# Side-chain requirements of a nanobody against an archaeal Rieske protein

A surface that mixes tyrosine rings, polar side chains and glycine-containing loops poses a problem of balance: a binder must cover the nonpolar patches without leaving buried polar groups unpaired. The site examined here, on a Rieske domain-containing protein from Candidatus Marsarchaeota group 2, was of this kind.

Target sequence: MDGYVAVARRSEVKPGFIKPFRYKGKRYVLVEYGGTLYCFDGLCPHEEGPLEFGQMYDKYLYCSYHQAVFDVTSGKPLPGSPTENGLNSHPVSVRDGTVYVML

Starting nanobody (VHH) sequence: QVQLQESGGGLVQPGGSLRLSCAASGSTSSILLMGWYRQVPGKERELVATIFSGGATDFADSARGRFTISRGNAKNTVYLQMNNLKPEDTAVYYCWSKLRSNLREKTWGQGTQVTVSS

Structure prediction before any mutation:
Amino acid sequence: MDGYVAVARRSEVKPGFIKPFRYKGKRYVLVEYGGTLYCFDGLCPHEEGPLEFGQMYDKYLYCSYHQAVFDVTSGKPLPGSPTENGLNSHPVSVRDGTVYVML
Amino acid sequence: QVQLQESGGGLVQPGGSLRLSCAASGSTSSILLMGWYRQVPGKERELVATIFSGGATDFADSARGRFTISRGNAKNTVYLQMNNLKPEDTAVYYCWSKLRSNLREKTWGQGTQVTVSS
């Protein structure tokens, strides 16, 4: 898989949980919704709050610093969030129980 | 440790409006989100609208554009403003919440009947 890096076991990513990881000194998060895995930069675009200390519910990724809420399927903030900036997403692939991300 | 009390249901003609209220009591500072589900007899409850503690909102497609969700000044009360009501909106409307401390369980109110009929 060209450009993909192994970052986690599939079993470490569950609905409702945030799986953080680091790669080359940067923070990232993995989340699951509807059987699909999503990867984002680990810092909220609003004042760089660490997303790993937020909350994941349904499709919503909640940053606690300024209470921004993102739809993980699009990476976009919900209307009424304190930011208009979306999350930076990274392509995810799963093979043989291993999660790969293009970083 | 949160209790929810709904009010504002009733009988309304098609095209009319209603405002539902949900008052939260107990450990209200721990609430992550509140919102509304509705249930037609014989069907599963369906999500209508959600409001997060920070003000972010989302709506089901069936409600988008006709309903609004807002929070009262004291932040312990959530309102569902329902406009241009249709007979298909007839249901029991349940207030619900999620707590930051337990995202796996929902807290429910008792429900309030909305009937849209000529």

All structures and binding effects were computed estimates that would require confirmation by experiment. In each round, a script applied substitutions to the working design, the best sequence up to that point. Numbering runs sequentially along each chain and follows no antibody scheme. Residues belong to the nanobody unless identified as the target's.

## CDR2 and the target loop around Pro79

In round 1, making A56Q lowered predicted binding. Ala56 had rested against target Val69 and Leu78. Glutamine kept those contacts, reached target Gly80 and Ser81, and hydrogen-bonded to the backbone of target Gln67. The added contacts may not have repaid the cost of accommodating a larger, polar group beside aliphatic side chains.

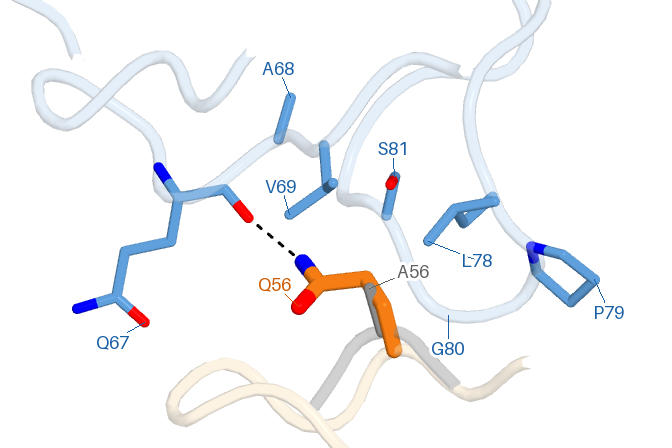
A56Q near target Gln67, Val69 and Leu78, with the old side chain in gray, the new one in orange and target residues in blue. Only one of the repeated predictions is pictured each time, with dashes for its possible hydrogen bonds; only those that persist from model to model count as bonds in the text.

Versus the working design, G54Y in round 2 was predicted to bind worse. Gly54 had only grazed target Gln67 and Gly80, whereas tyrosine lay against that glutamine. The contacts did not explain the loss, although the CDR2 turn may favor the backbone freedom of glycine.

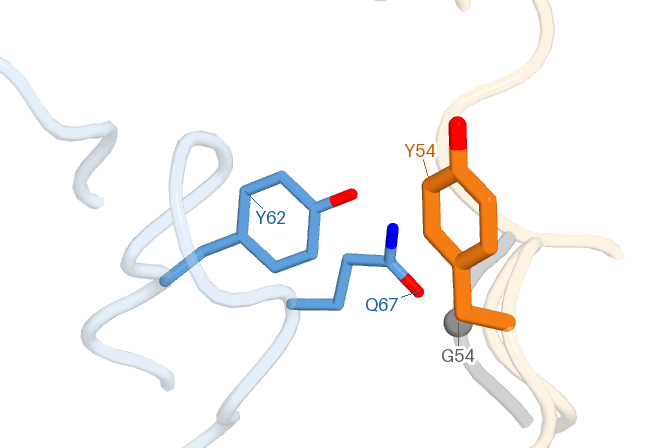
G54Y beside target Tyr62 and Gln67.

With G55P in place in round 3, modelled binding was weaker. Proline, like glycine, only skimmed target Pro79 and Gly80, but Arg100 in CDR3 lost its packing and backbone hydrogen bond with target Gln55 and its hydrogen bond to target Tyr62. A stiffer turn may have shifted how the whole nanobody sat.

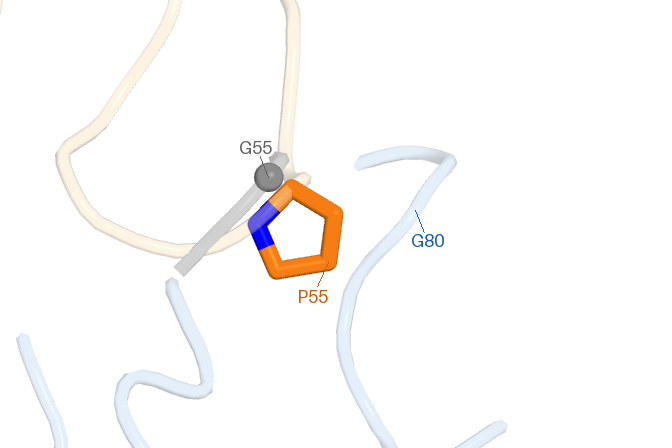
G55P near target Gly80.

Under T57F in round 4, predicted affinity rose. Thr57 had formed a backbone-to-backbone hydrogen bond with target Pro79. Phenylalanine preserved it and added packing against target Pro79 and Gly80, as suits a flat ring beside proline and exposed backbone. This apparently outweighed the loss of the backbone hydrogen bond from Arg100 to target Gln55, and T57F was carried forward.

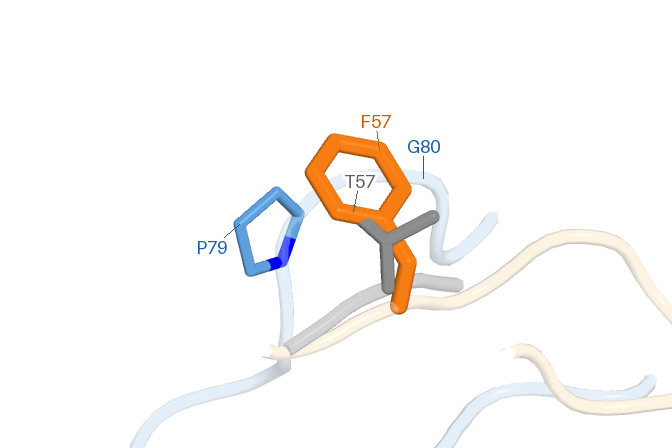
T57F beside target Pro79 and Gly80.

## CDR1, CDR3 and the target's aromatic residues

Introducing L32S in round 5 reduced computed binding. Leu32 had packed against target Tyr62, whereas serine scarcely reached that ring or target Gln55. Arg100 lost its hydrogen bond to target Tyr62. New contacts from Phe52, Ser53 and the Arg100 backbone did not compensate, suggesting that the nonpolar cover provided by leucine mattered.

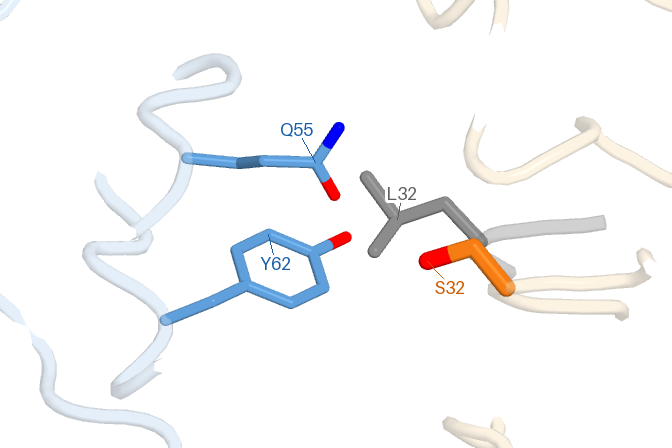
L32S near target Gln55 and Tyr62.

Compared with the working design, K98I in round 6 was predicted to bind better, and it was retained. Both residues packed against target Tyr57. Isoleucine probably offered the ring a firmer hydrocarbon surface without the cost of partly burying a charge.

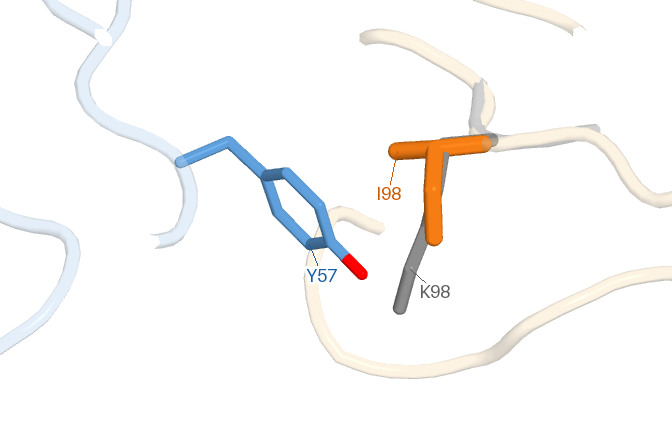
K98I beside target Tyr57.

With R104W in round 7, expected binding was about the same as for the working design. Arg104 by then only brushed target Pro15 and Phe17, while tryptophan settled against the latter. This aromatic contact brought no clear benefit alone, and the substitution was not adopted in this round.

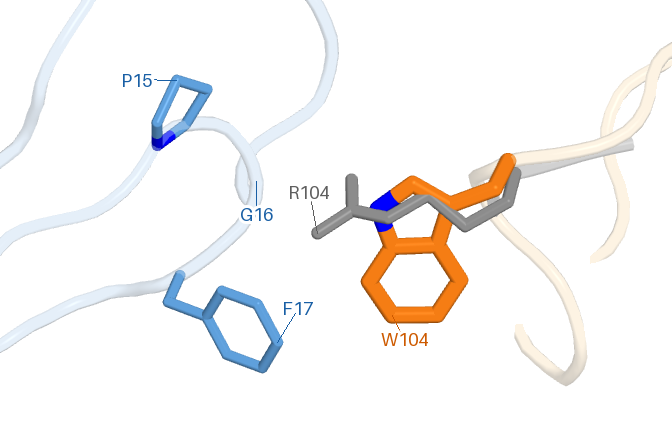
R104W near target Pro15, Gly16 and Phe17.

## Polar contacts along the target strands

Under L32A, D58I, R100E and R104K together in round 8, predicted affinity fell sharply. No reliable binding pose emerged, so the new contacts could not be described. The replaced residues had supplied Leu32 packing, an Asp58 salt bridge to target Lys59 and an Arg100 hydrogen bond to target Tyr62, but no single substitution could be blamed.

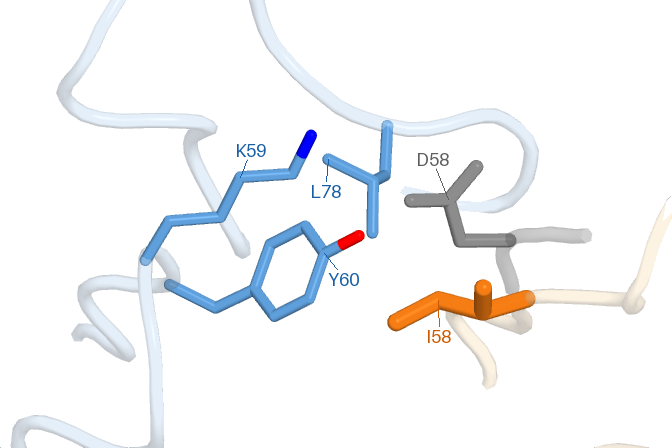
D58I near target Lys59, Tyr60 and Leu78.

When D58F was made alone in round 9, computed binding dropped steeply. Besides pairing with target Lys59, Asp58 had hydrogen-bonded to target Tyr60 and packed against that residue and target Leu78. Phenylalanine kept only a marginal contact with the tyrosine. A nonpolar ring evidently could not replace a carboxylate matched to both a positive charge and a hydroxyl.

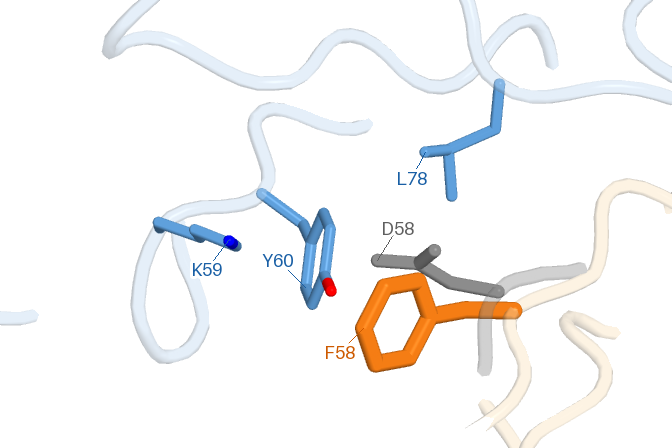
D58F near target Lys59, Tyr60 and Leu78.

Relative to the working design, G54H, W96F, I98L and R100H in round 10 were predicted to bind worse. His54 hydrogen-bonded to target Gln67, while His100 bonded to target Gln55 and packed against target Tyr62 instead of bonding to it. Leu98 stayed against target Tyr57, but Phe96 largely lost the contact that tryptophan had made there. Poorer coverage of that ring was one possible cause.

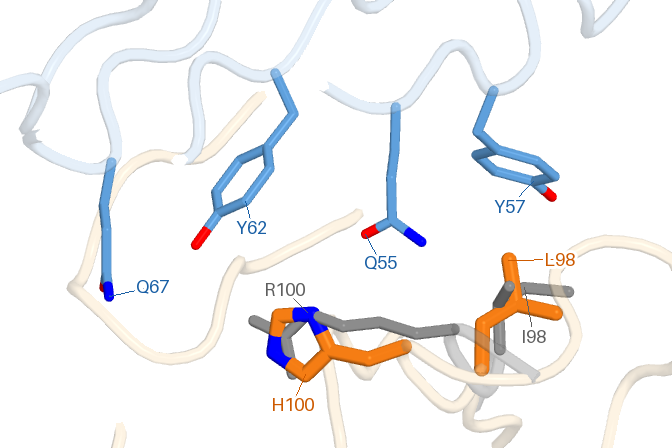
R100H and I98L near target Gln55, Tyr57 and Tyr62.

With F52H, S53K, G55D and L103Q in place in round 11, modelled binding was essentially unchanged, and none was kept. His52 preserved packing against target Tyr60, Val69 and Leu78 and hydrogen-bonded to target Tyr62, which lost its bond to Arg100. Lys53 moved against target Gln67, Gln103 engaged target Gln55 and Tyr57, and Asp55 remained peripheral. The new interactions may have been offset by the cost of removing water from polar groups.

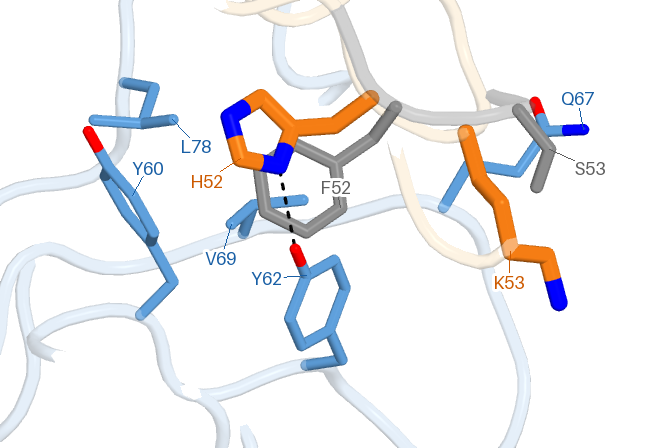
F52H and S53K near target Tyr60, Tyr62, Gln67 and Val69.

## CDR3 and the target loop around Gly16

Under L99D in round 12, predicted affinity held steady, and the working design was left as it was. Neither residue made a persistent contact with the target, which probably explained why a new charge was tolerated.

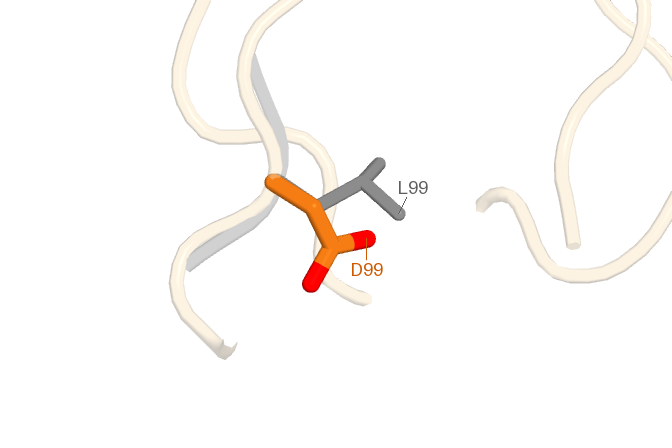
L99D, with no target residue close enough to be drawn.

Making L99D, S101R, L103I and R104W together in round 13 raised predicted binding, and all four were carried forward. Where Leu103 and Arg104 had made only glancing contacts, Ile103 packed against target Gly16, Gln55 and Tyr57, and Trp104 against target Gly16 and Phe17. Leu32 gained contact with target Tyr57, while Arg100 lost its bond to target Tyr62. Asp99 and Arg101 had no lasting target contacts. Because L99D and R104W had each been neutral alone, the gain plausibly involved Ile103, perhaps in concert with Trp104, although an indirect effect of Arg101 was not excluded.

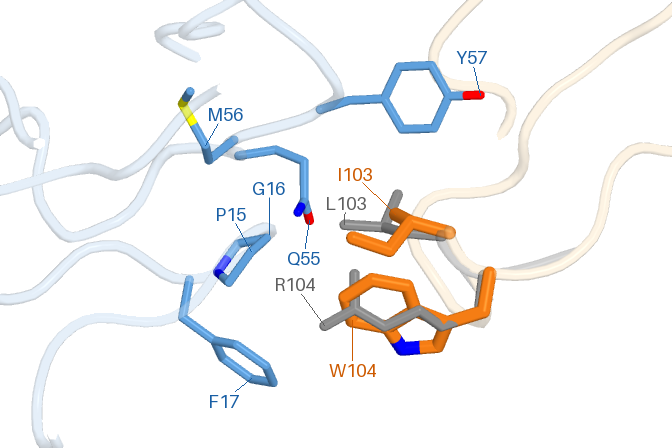
L103I and R104W near target Gly16, Phe17, Gln55 and Tyr57.

## The central strands and their rim

Versus the new working design, D58Y in round 14 was predicted to bind worse. Tyrosine lay against target Tyr60 but gave up the salt bridge, the hydrogen bond and the contact with target Leu78. Trp104 also shifted from target Phe17 to target Pro15. The result again pointed to the value of the carboxylate.

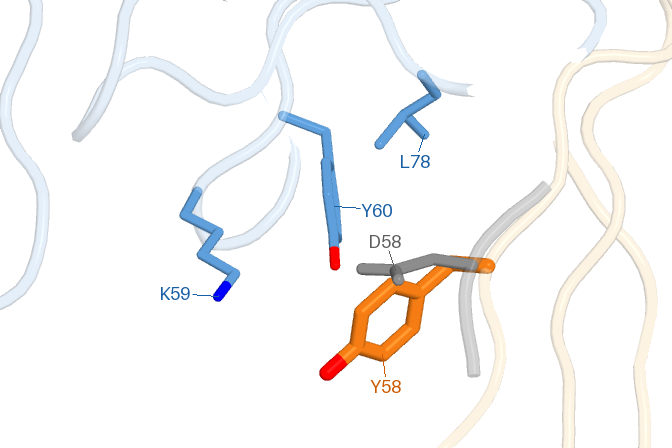
D58Y near target Lys59, Tyr60 and Leu78.

With L32F, F52V, A56Y and R100H in round 15, computed binding was far weaker, and the nanobody could not be placed with confidence. Phe52 and Ala56 had shared the patch formed by target Val69 and Leu78. Shrinking one and enlarging the other may have spoiled that fit, but the other two substitutions could also have contributed.

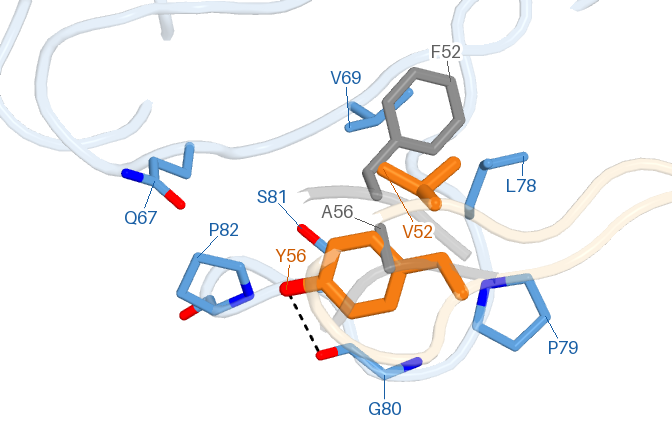
A56Y and F52V near target Gln67, Val69 and Leu78.

Under S53I, G54N, I98L and I103Y in round 16, expected affinity fell greatly. Ile53 remained marginal and Leu98 still met target Tyr57. Asn54 and Tyr103 hydrogen-bonded to the backbones of target Gln67 and Gly16, respectively. However, packing was lost between position 103 and target Tyr57, Leu32 and target Gln55, and Phe57 and target Gly80. This widespread loosening may have outweighed the new bonds.

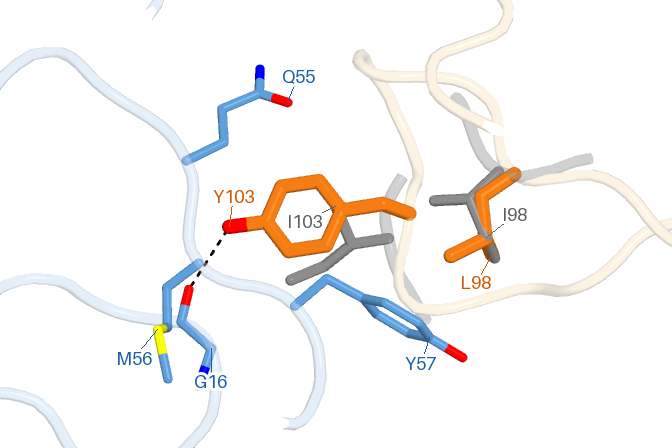
I103Y and I98L near target Gly16, Gln55 and Tyr57.

Introducing G55F in round 17 cut predicted binding severely. Gly55 had lain just within reach of target Pro79 and Gly80, and the variant gave no dependable pose to compare. Since proline had also been unfavorable, while aspartate was tolerated in a combination, this turn may be sensitive to bulk or rigidity.

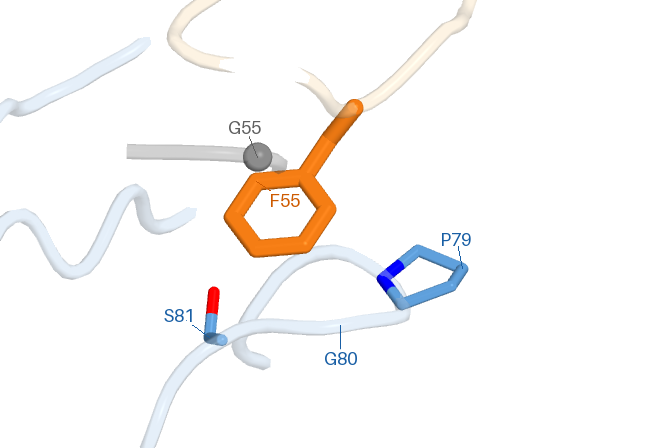
G55F near target Pro79, Gly80 and Ser81.

Against the working design, L32Y in round 18 was predicted to bind far worse. Like leucine, tyrosine contacted target Gln55, Tyr57 and Tyr62. Target Tyr57 lost its packing with Ile103 and gained a hydrogen bond from Lys106. These modest changes did not account for the size of the loss, although crowding by the larger ring was plausible.

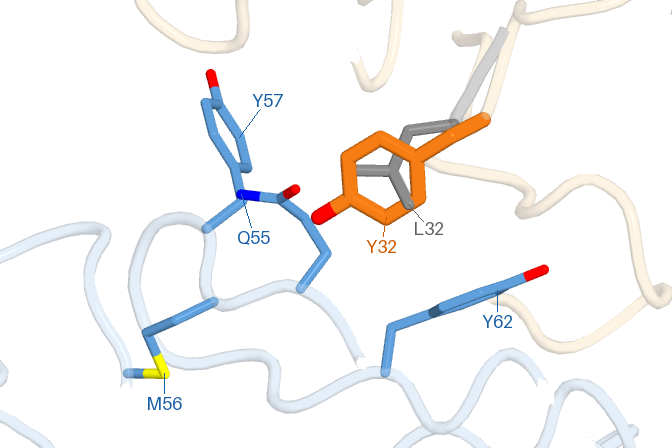
L32Y near target Gln55, Tyr57 and Tyr62.

## The interface as a whole

The best design was that of round 13, carrying T57F, K98I, L99D, S101R, L103I and R104W. It was predicted to bind far better than the starting nanobody, and its interface was modelled with confidence.

Final sequence: QVQLQESGGGLVQPGGSLRLSCAASGSTSSILLMGWYRQVPGKERELVATIFSGGAFDFADSARGRFTISRGNAKNTVYLQMNNLKPEDTAVYYCWSIDRRNIWEKTWGQGTQVTVSS

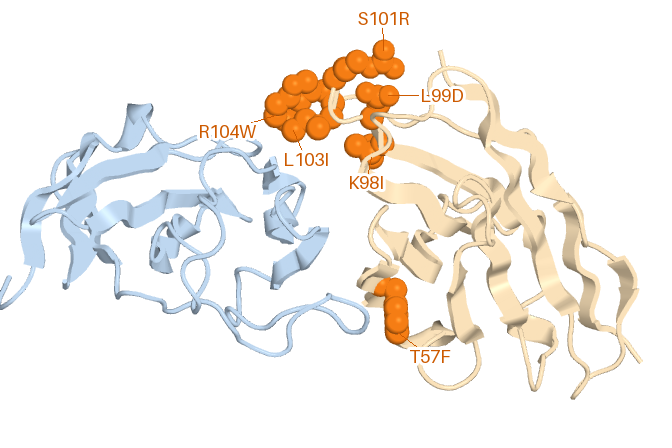
The final complex, with the target in pale blue, the nanobody in pale orange and side chains that differ from the start as orange spheres.

The predictions favored a charged anchor surrounded by closely fitted nonpolar side chains. In CDR2, they favored aspartate at 58 for target Lys59 and Tyr60, and an aromatic ring at 57 over target Pro79 and Gly80. Target Val69 and Leu78 were well served by a ring at 52 beside a small residue at 56. Around target Tyr57, the preferred arrangement combined Leu32, Leu33, Trp96, Ile98 and Ile103, with Trp104 extending the surface to target Gly16 and Phe17. Position 99 tolerated a charge.

The predictions disfavored aromatic replacements for Asp58, serine or tyrosine at 32, glutamine at 56, tyrosine at 54, and proline or phenylalanine at 55. Extra hydrogen bonds were a poor guide to improvement, since every predicted gain included a nonpolar side chain fitted against a target ring or loop while the Asp58 anchor stayed intact.